Client: What surface does this minibinder cover? The target is a DksA/TraR C4-type zinc finger domain-containing protein from Cystobacterineae.

Target sequence: MNMELLAREAQEALRQRSHRLRARASSGVEGLSFTQAEEQELRDIEDALARIAHGEFGRCARCGGAMGRHRLRAVPEARHCLTCAALAR

Starting binder, 90 residues: SPMPSPEEDRKVNKAFELMLKAIEDIAAGKKAKKLIKKALKIMKSIMPKIRKYLVKQLIAVIKDKKKYAPLSKKAKKELTKLAKEIKKVL

Consultant: Mainly the target's C-terminal stretch from L82 to R89 and a helical patch bearing H70, R71 and A74. The binder meets them with helices 1 and 3 and its N-terminal loop. Nothing here is measured in a lab: structures are computed, and each effect reflects how a prediction model rates the interface. Each step alters the best binder so far, the template.

Client: The first step is E8V. In helix 1, E8 has no stable contact with the target. What happens?

Consultant: Predicted affinity holds level, and the template stays. V8 only grazes target T83, while binder F16 loses target A74. The position seems too peripheral for valine to add much.

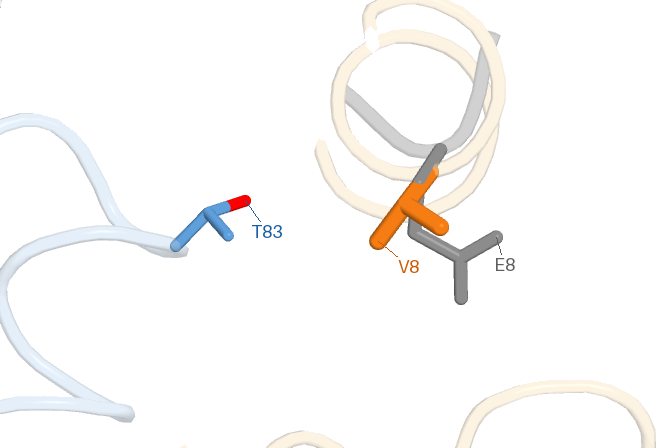
E8V near target T83, with the old side chain gray, the new one orange and target residues blue. Dashes in these pictures mark polar contacts in a single prediction; the text counts only contacts that most of the models share.

Client: What about E17Y with Y53V? E17 in helix 1 rests against target H70; Y53 in helix 3 covers target L82, A85, A86 and R89.

Consultant: The calculation has no real preference, so neither is kept. Y17 still meets H70, and V53 retains all but R89. The pose shifts: binder Q57 and Y68 reach target V75 and R20, while hydrogen bonds to target R62 and T83 disappear. Gains may offset losses.

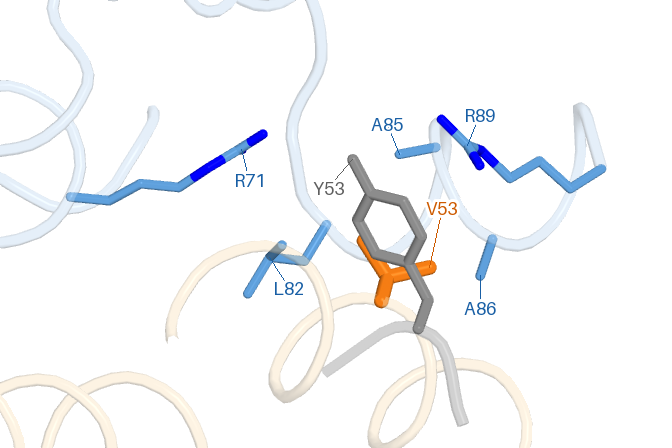
Y53V with target R71, L82, A85, A86 and R89.

Client: And K49V? K49, in helix 3, lies against target L87 and R89.

Consultant: Predicted affinity is about the same, and K49 stays. The shorter valine only brushes target A86 and L87. Binder L54 gains target L82, perhaps compensating as other contacts slip away.

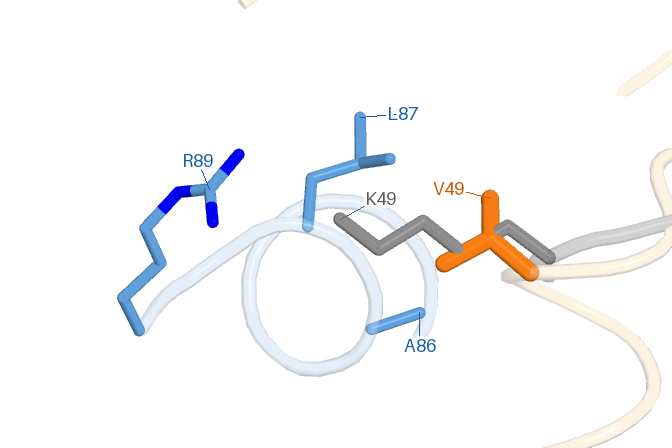
K49V with target A86, L87 and R89.

Client: Suppose K49W and Y53M come together, replacing those same neighbors of target L82, A85, A86, L87 and R89?

Consultant: The pair is disfavored by the calculation and dropped. The binder can no longer be placed reliably. Tryptophan may crowd the target's end, or methionine may fit poorly, but their effects cannot be separated.

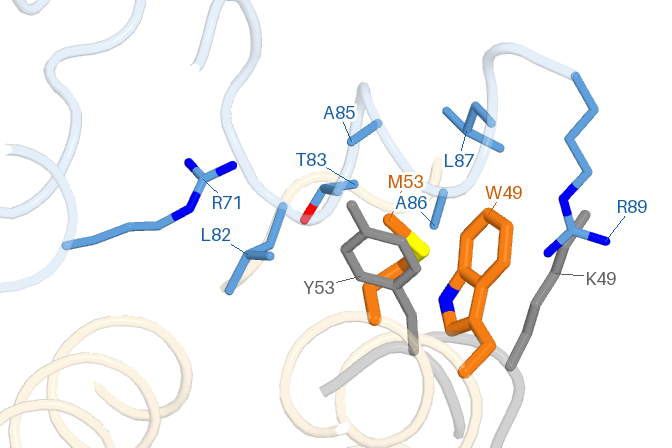
K49W and Y53M with target L82, A85, A86, L87 and R89.

Client: How does Q57F fare? Q57, further along helix 3, lightly touches target R71 and L82.

Consultant: Predicted affinity falls, so Q57 remains. No trustworthy pose emerges to explain why, though a rigid ring might not fit where a flexible, polar glutamine does.

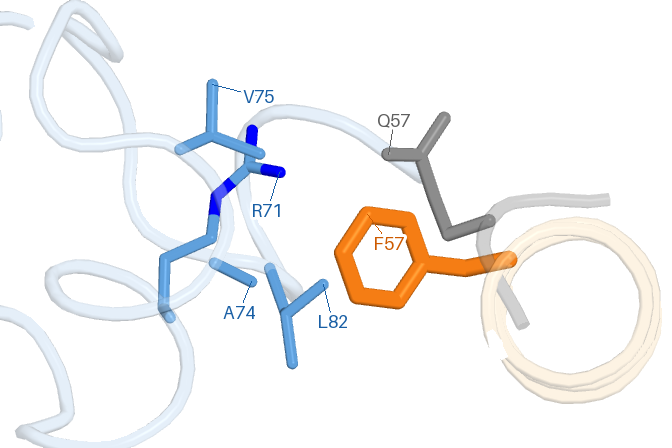
Q57F with target R71, A74, V75 and L82.

Client: What does E17V do to the glutamate beside target H70?

Consultant: It leaves predicted affinity essentially unchanged and is not kept. V17 contacts H70 just as glutamate and tyrosine do, suggesting that in this template the contact needs no particular chemistry.

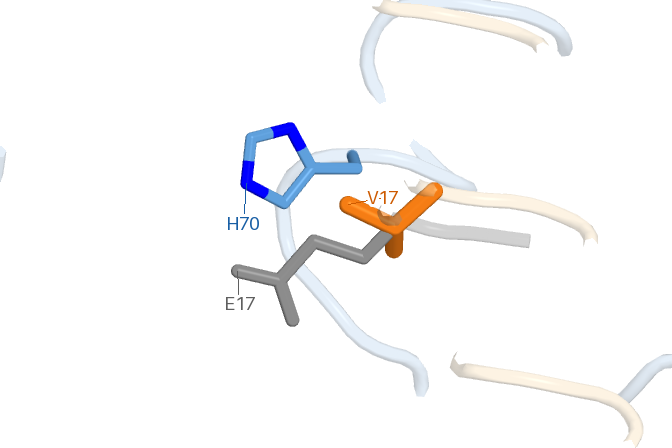
E17V beside target H70.

Client: Next is N13W with Y53W. N13 in helix 1 skims target L82, and Y53 spans target L82, A85, A86 and R89.

Consultant: The calculation disfavors this pair, and the template stands. The binding mode becomes uncertain. Such bulky rings around L82 could overfill the interface, although either substitution might be responsible.

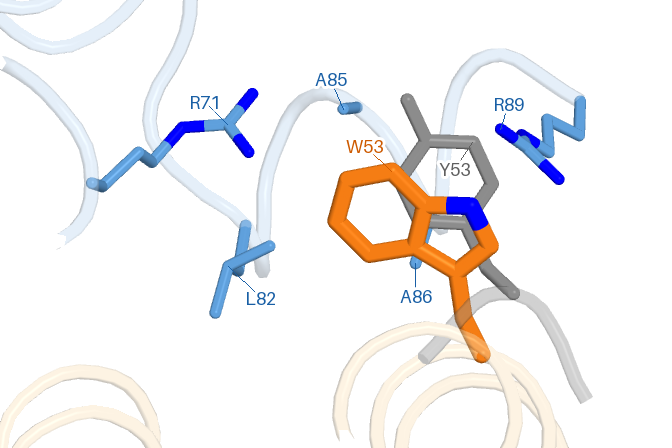
Y53W with target R71, L82, A85, A86 and R89.

Client: And F16Y with K56R? F16 in helix 1 contacts target R71, A74 and L82; K56 in helix 3 sits near the likewise positive target R89.

Consultant: There is no appreciable change in predicted affinity, and neither carries forward. Y16 keeps R71 and L82 but not A74, and R56 finds no lasting partner. Both substitutions conserve the side chain's character, which may explain the tie.

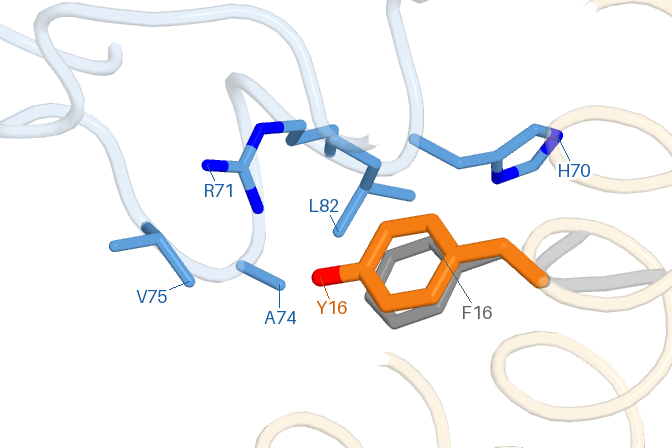
F16Y with target H70, R71, A74, V75 and L82.

Client: What if K56D reverses that charge near target R89?

Consultant: Predicted affinity stays flat, so K56 remains. The like-charge pairing goes, but D56 forms no salt bridge or other steady contact. Charge here probably matters little.

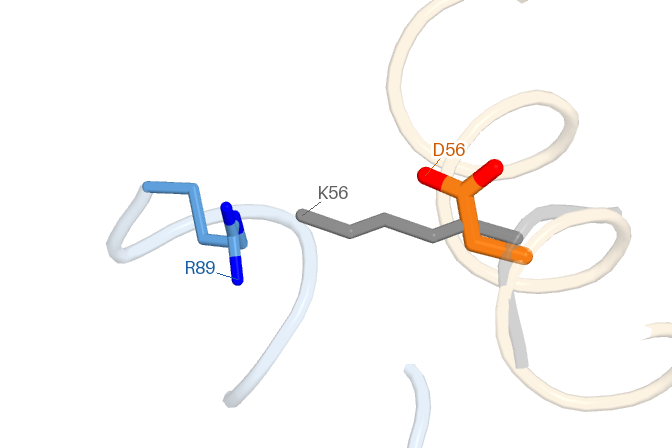
K56D with target R89.

Client: How about I50L? I50, in helix 3, leans on target A86 and L87.

Consultant: The calculation rates them about equally, and I50 stays. L50 keeps L87 but loses A86; binder Y68 gains target R20, and binder S1 loses its hydrogen bond to target R62. Either hydrophobic shape appears adequate.

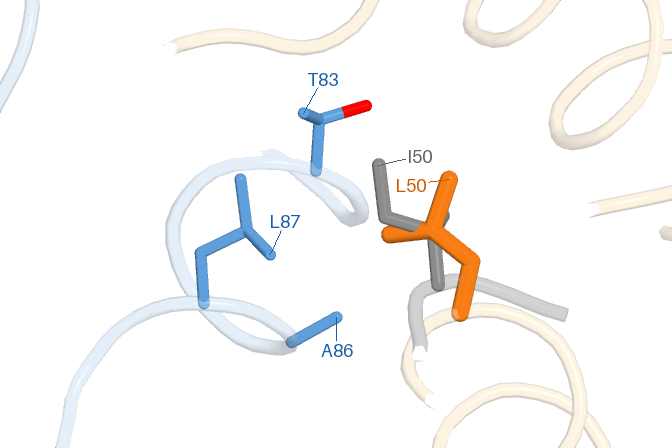
I50L with target T83, A86 and L87.

Client: Then V12G, in helix 1, where the valine sits against target L82?

Consultant: Predicted affinity rises, and V12G enters the template. G12 hardly reaches L82, but binder D9 now hydrogen-bonds to the backbone of target L82 and T83. Binder I50 trades target L87 for L82, which binder F16 releases. Glycine usually costs helix stability, but removing the side chain plausibly lets this helix settle closer.

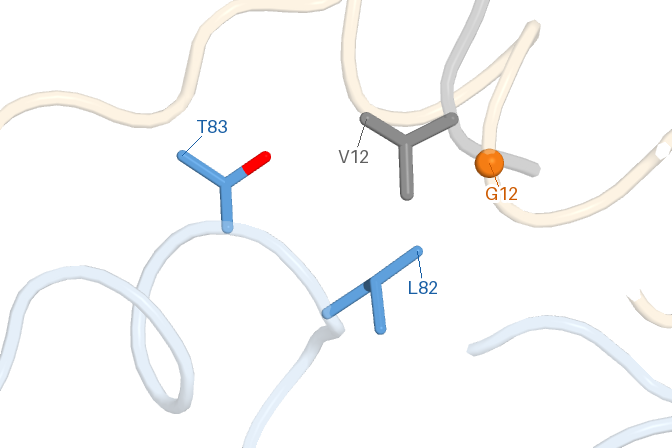
V12G with target L82 and T83.

Client: What comes of F16D? In this template, F16 contacts target R71 and A74.

Consultant: It is strongly favored by the calculation and joins the template. D16 forms a salt bridge with R71 and touches target L82. Binder N13 now meets target C81 and hydrogen-bonds to the L82 backbone, while binder D9 gives up its newly gained bonds. A small carboxylate likely complements the arginine better than phenylalanine or tyrosine, which can lie against it but cannot balance its charge.

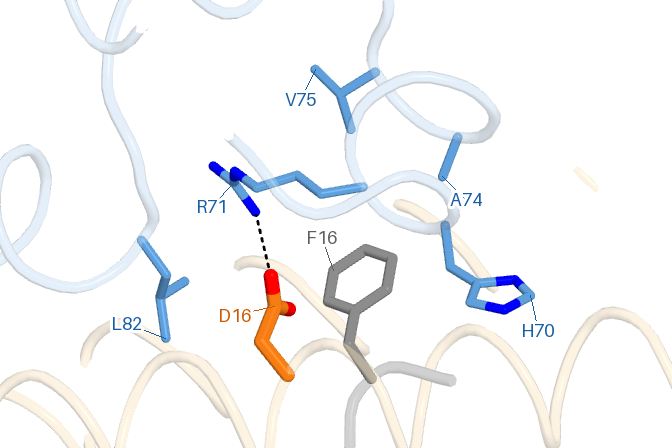
F16D with target H70, R71, A74, V75 and L82.

Client: And K21Y? K21, in helix 1, rests on target H70.

Consultant: Predicted affinity falls sharply, so K21 stays. Y21 keeps the H70 contact and even adds a hydrogen bond, but binder N13 loses target C81 and the L82 backbone, and binder M3 loses target R62. Accommodating the ring may displace the helix, costing more than the local bond returns.

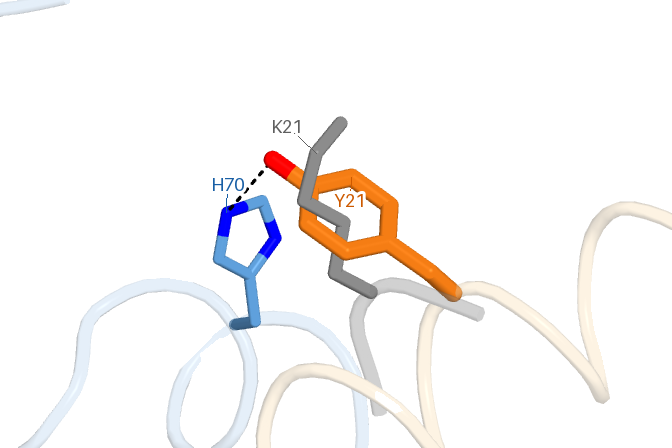
K21Y beside target H70.

Client: What about K21E, at that same contact with target H70?

Consultant: This one is neutral in the calculation and is not adopted. E21 touches H70 much as lysine does. With either charge tolerated, a slim, flexible shape seems to be what counts.

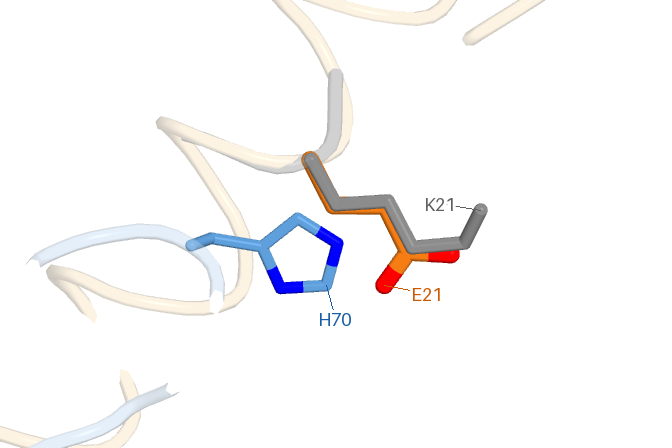
K21E beside target H70.

Client: Now D9P with M47E. D9 in helix 1 touches target T83 and makes a backbone hydrogen bond to it; M47, in a loop, has no regular target partner.

Consultant: Predicted affinity rises, and both enter the template. P9 preserves the backbone bond, while E47 still has no steady contact. Some contacts elsewhere disappear, including binder P4 with target L87, so contacts do not explain the gain. Proline might stiffen the early part of helix 1, or glutamate suit an exposed loop, but neither can be credited alone.

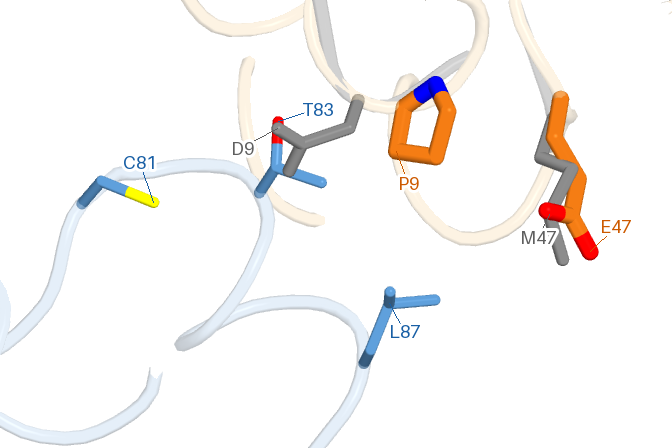
D9P and M47E with target C81, T83 and L87.

Client: How does G12Y turn out? G12 makes only glancing contact with target L82 and T83.

Consultant: The calculation disfavors it heavily, and G12 remains. Y12 presses against T83, while binder N13 loses target C81. Since glycine also outperforms valine, the likely requirement is room for a close approach.

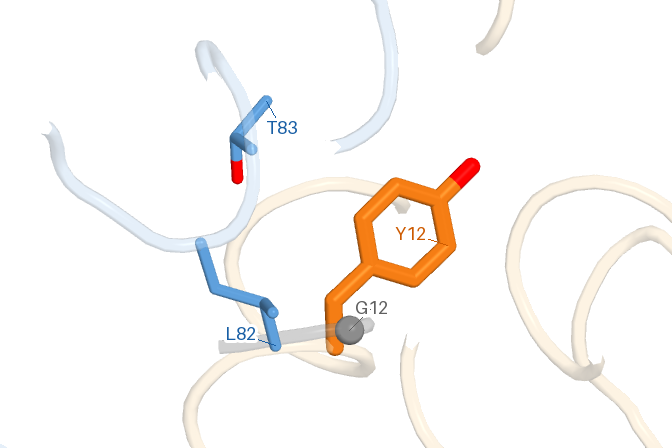
G12Y with target L82 and T83.

Client: And E17L? E17 now contacts target G68 and H70, hydrogen-bonding to H70 and to the backbone of target R69, H70 and R71.

Consultant: Predicted affinity falls steeply, so E17 is retained. The variant has no dependable pose. Leucine's side chain cannot accept those hydrogen bonds, which probably anchor the helix. Valine and tyrosine are tolerated in the starting design, but there E17 has no such network to lose.

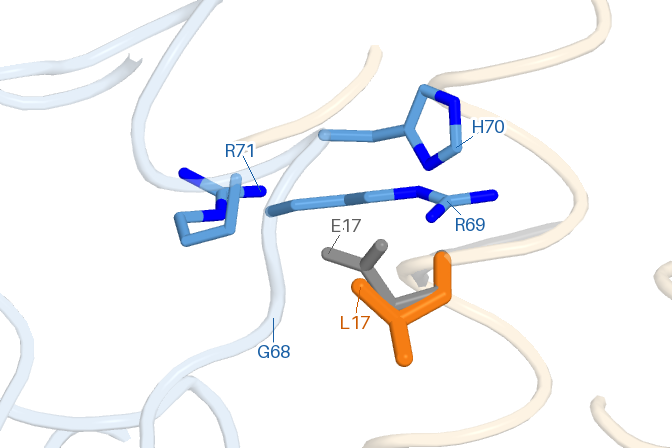
E17L, laid onto the earlier design's pose, with target G68, R69, H70 and R71.

Client: What about E24W? E24, in helix 1, lies against target R73 and forms a salt bridge with it.

Consultant: Predicted affinity hardly moves, and the template stands. W24 spreads over target H70, R73 and A74; binder K67 hydrogen-bonds to the A74 backbone, while binder Y68 leaves target R20. Broader contact may roughly repay the lost salt bridge.

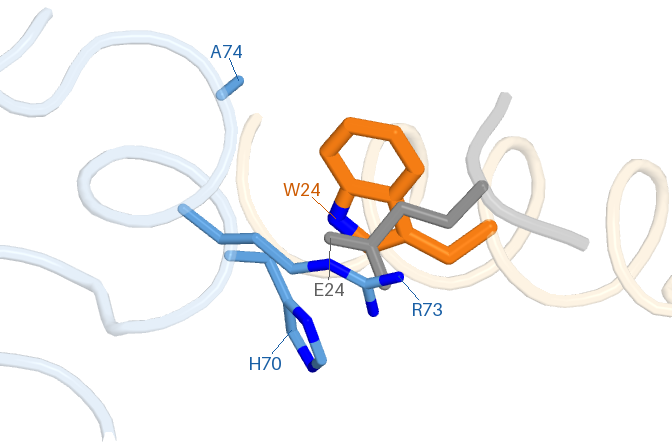
E24W with target H70, R73 and A74.

Client: Which design comes out best overall?

Consultant: The one carrying D9P, V12G, F16D and M47E. Its predicted affinity is far above the starting design's, and its interface is modelled with confidence.

Final binder: SPMPSPEEPRKGNKADELMLKAIEDIAAGKKAKKLIKKALKIMKSIEPKIRKYLVKQLIAVIKDKKKYAPLSKKAKKELTKLAKEIKKVL

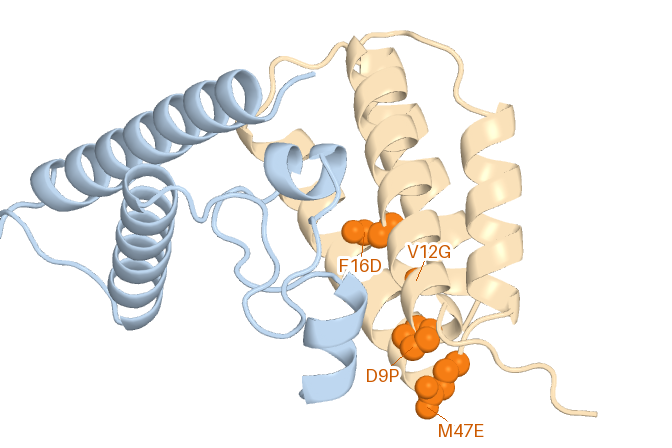
The whole final complex, with the target pale blue, the binder pale orange and side chains that differ from the start as orange spheres.

Client: So what does this target want from a binder?

Consultant: The predictions favor a close-fitting, polar helix 1. Binder D16 pairs with target R71, binder E17 hydrogen-bonds along target R69 to R71, and binder N13 engages the backbone of target L82 and T83. Glycine is preferred at binder position 12 and a flexible chain of either charge at 21, while 24 accepts glutamate or tryptophan. Binder P9 and E47 are supported only as a pair.

Helix 3 supplies mostly nonpolar contact: binder I50, Y53, L54 and Q57 together cover target L82, A85, A86 and L87. Moderate changes at binder positions 49 and 50 are tolerated, and charge at 56 makes little difference.

The predictions argue against tyrosine at binder positions 12 or 21, phenylalanine at 57, the pairs K49W with Y53M and N13W with Y53W, and leucine at 17 once the glutamate's hydrogen bonds are in place. On this surface they favor matched charge and access to the target's backbone over added bulk.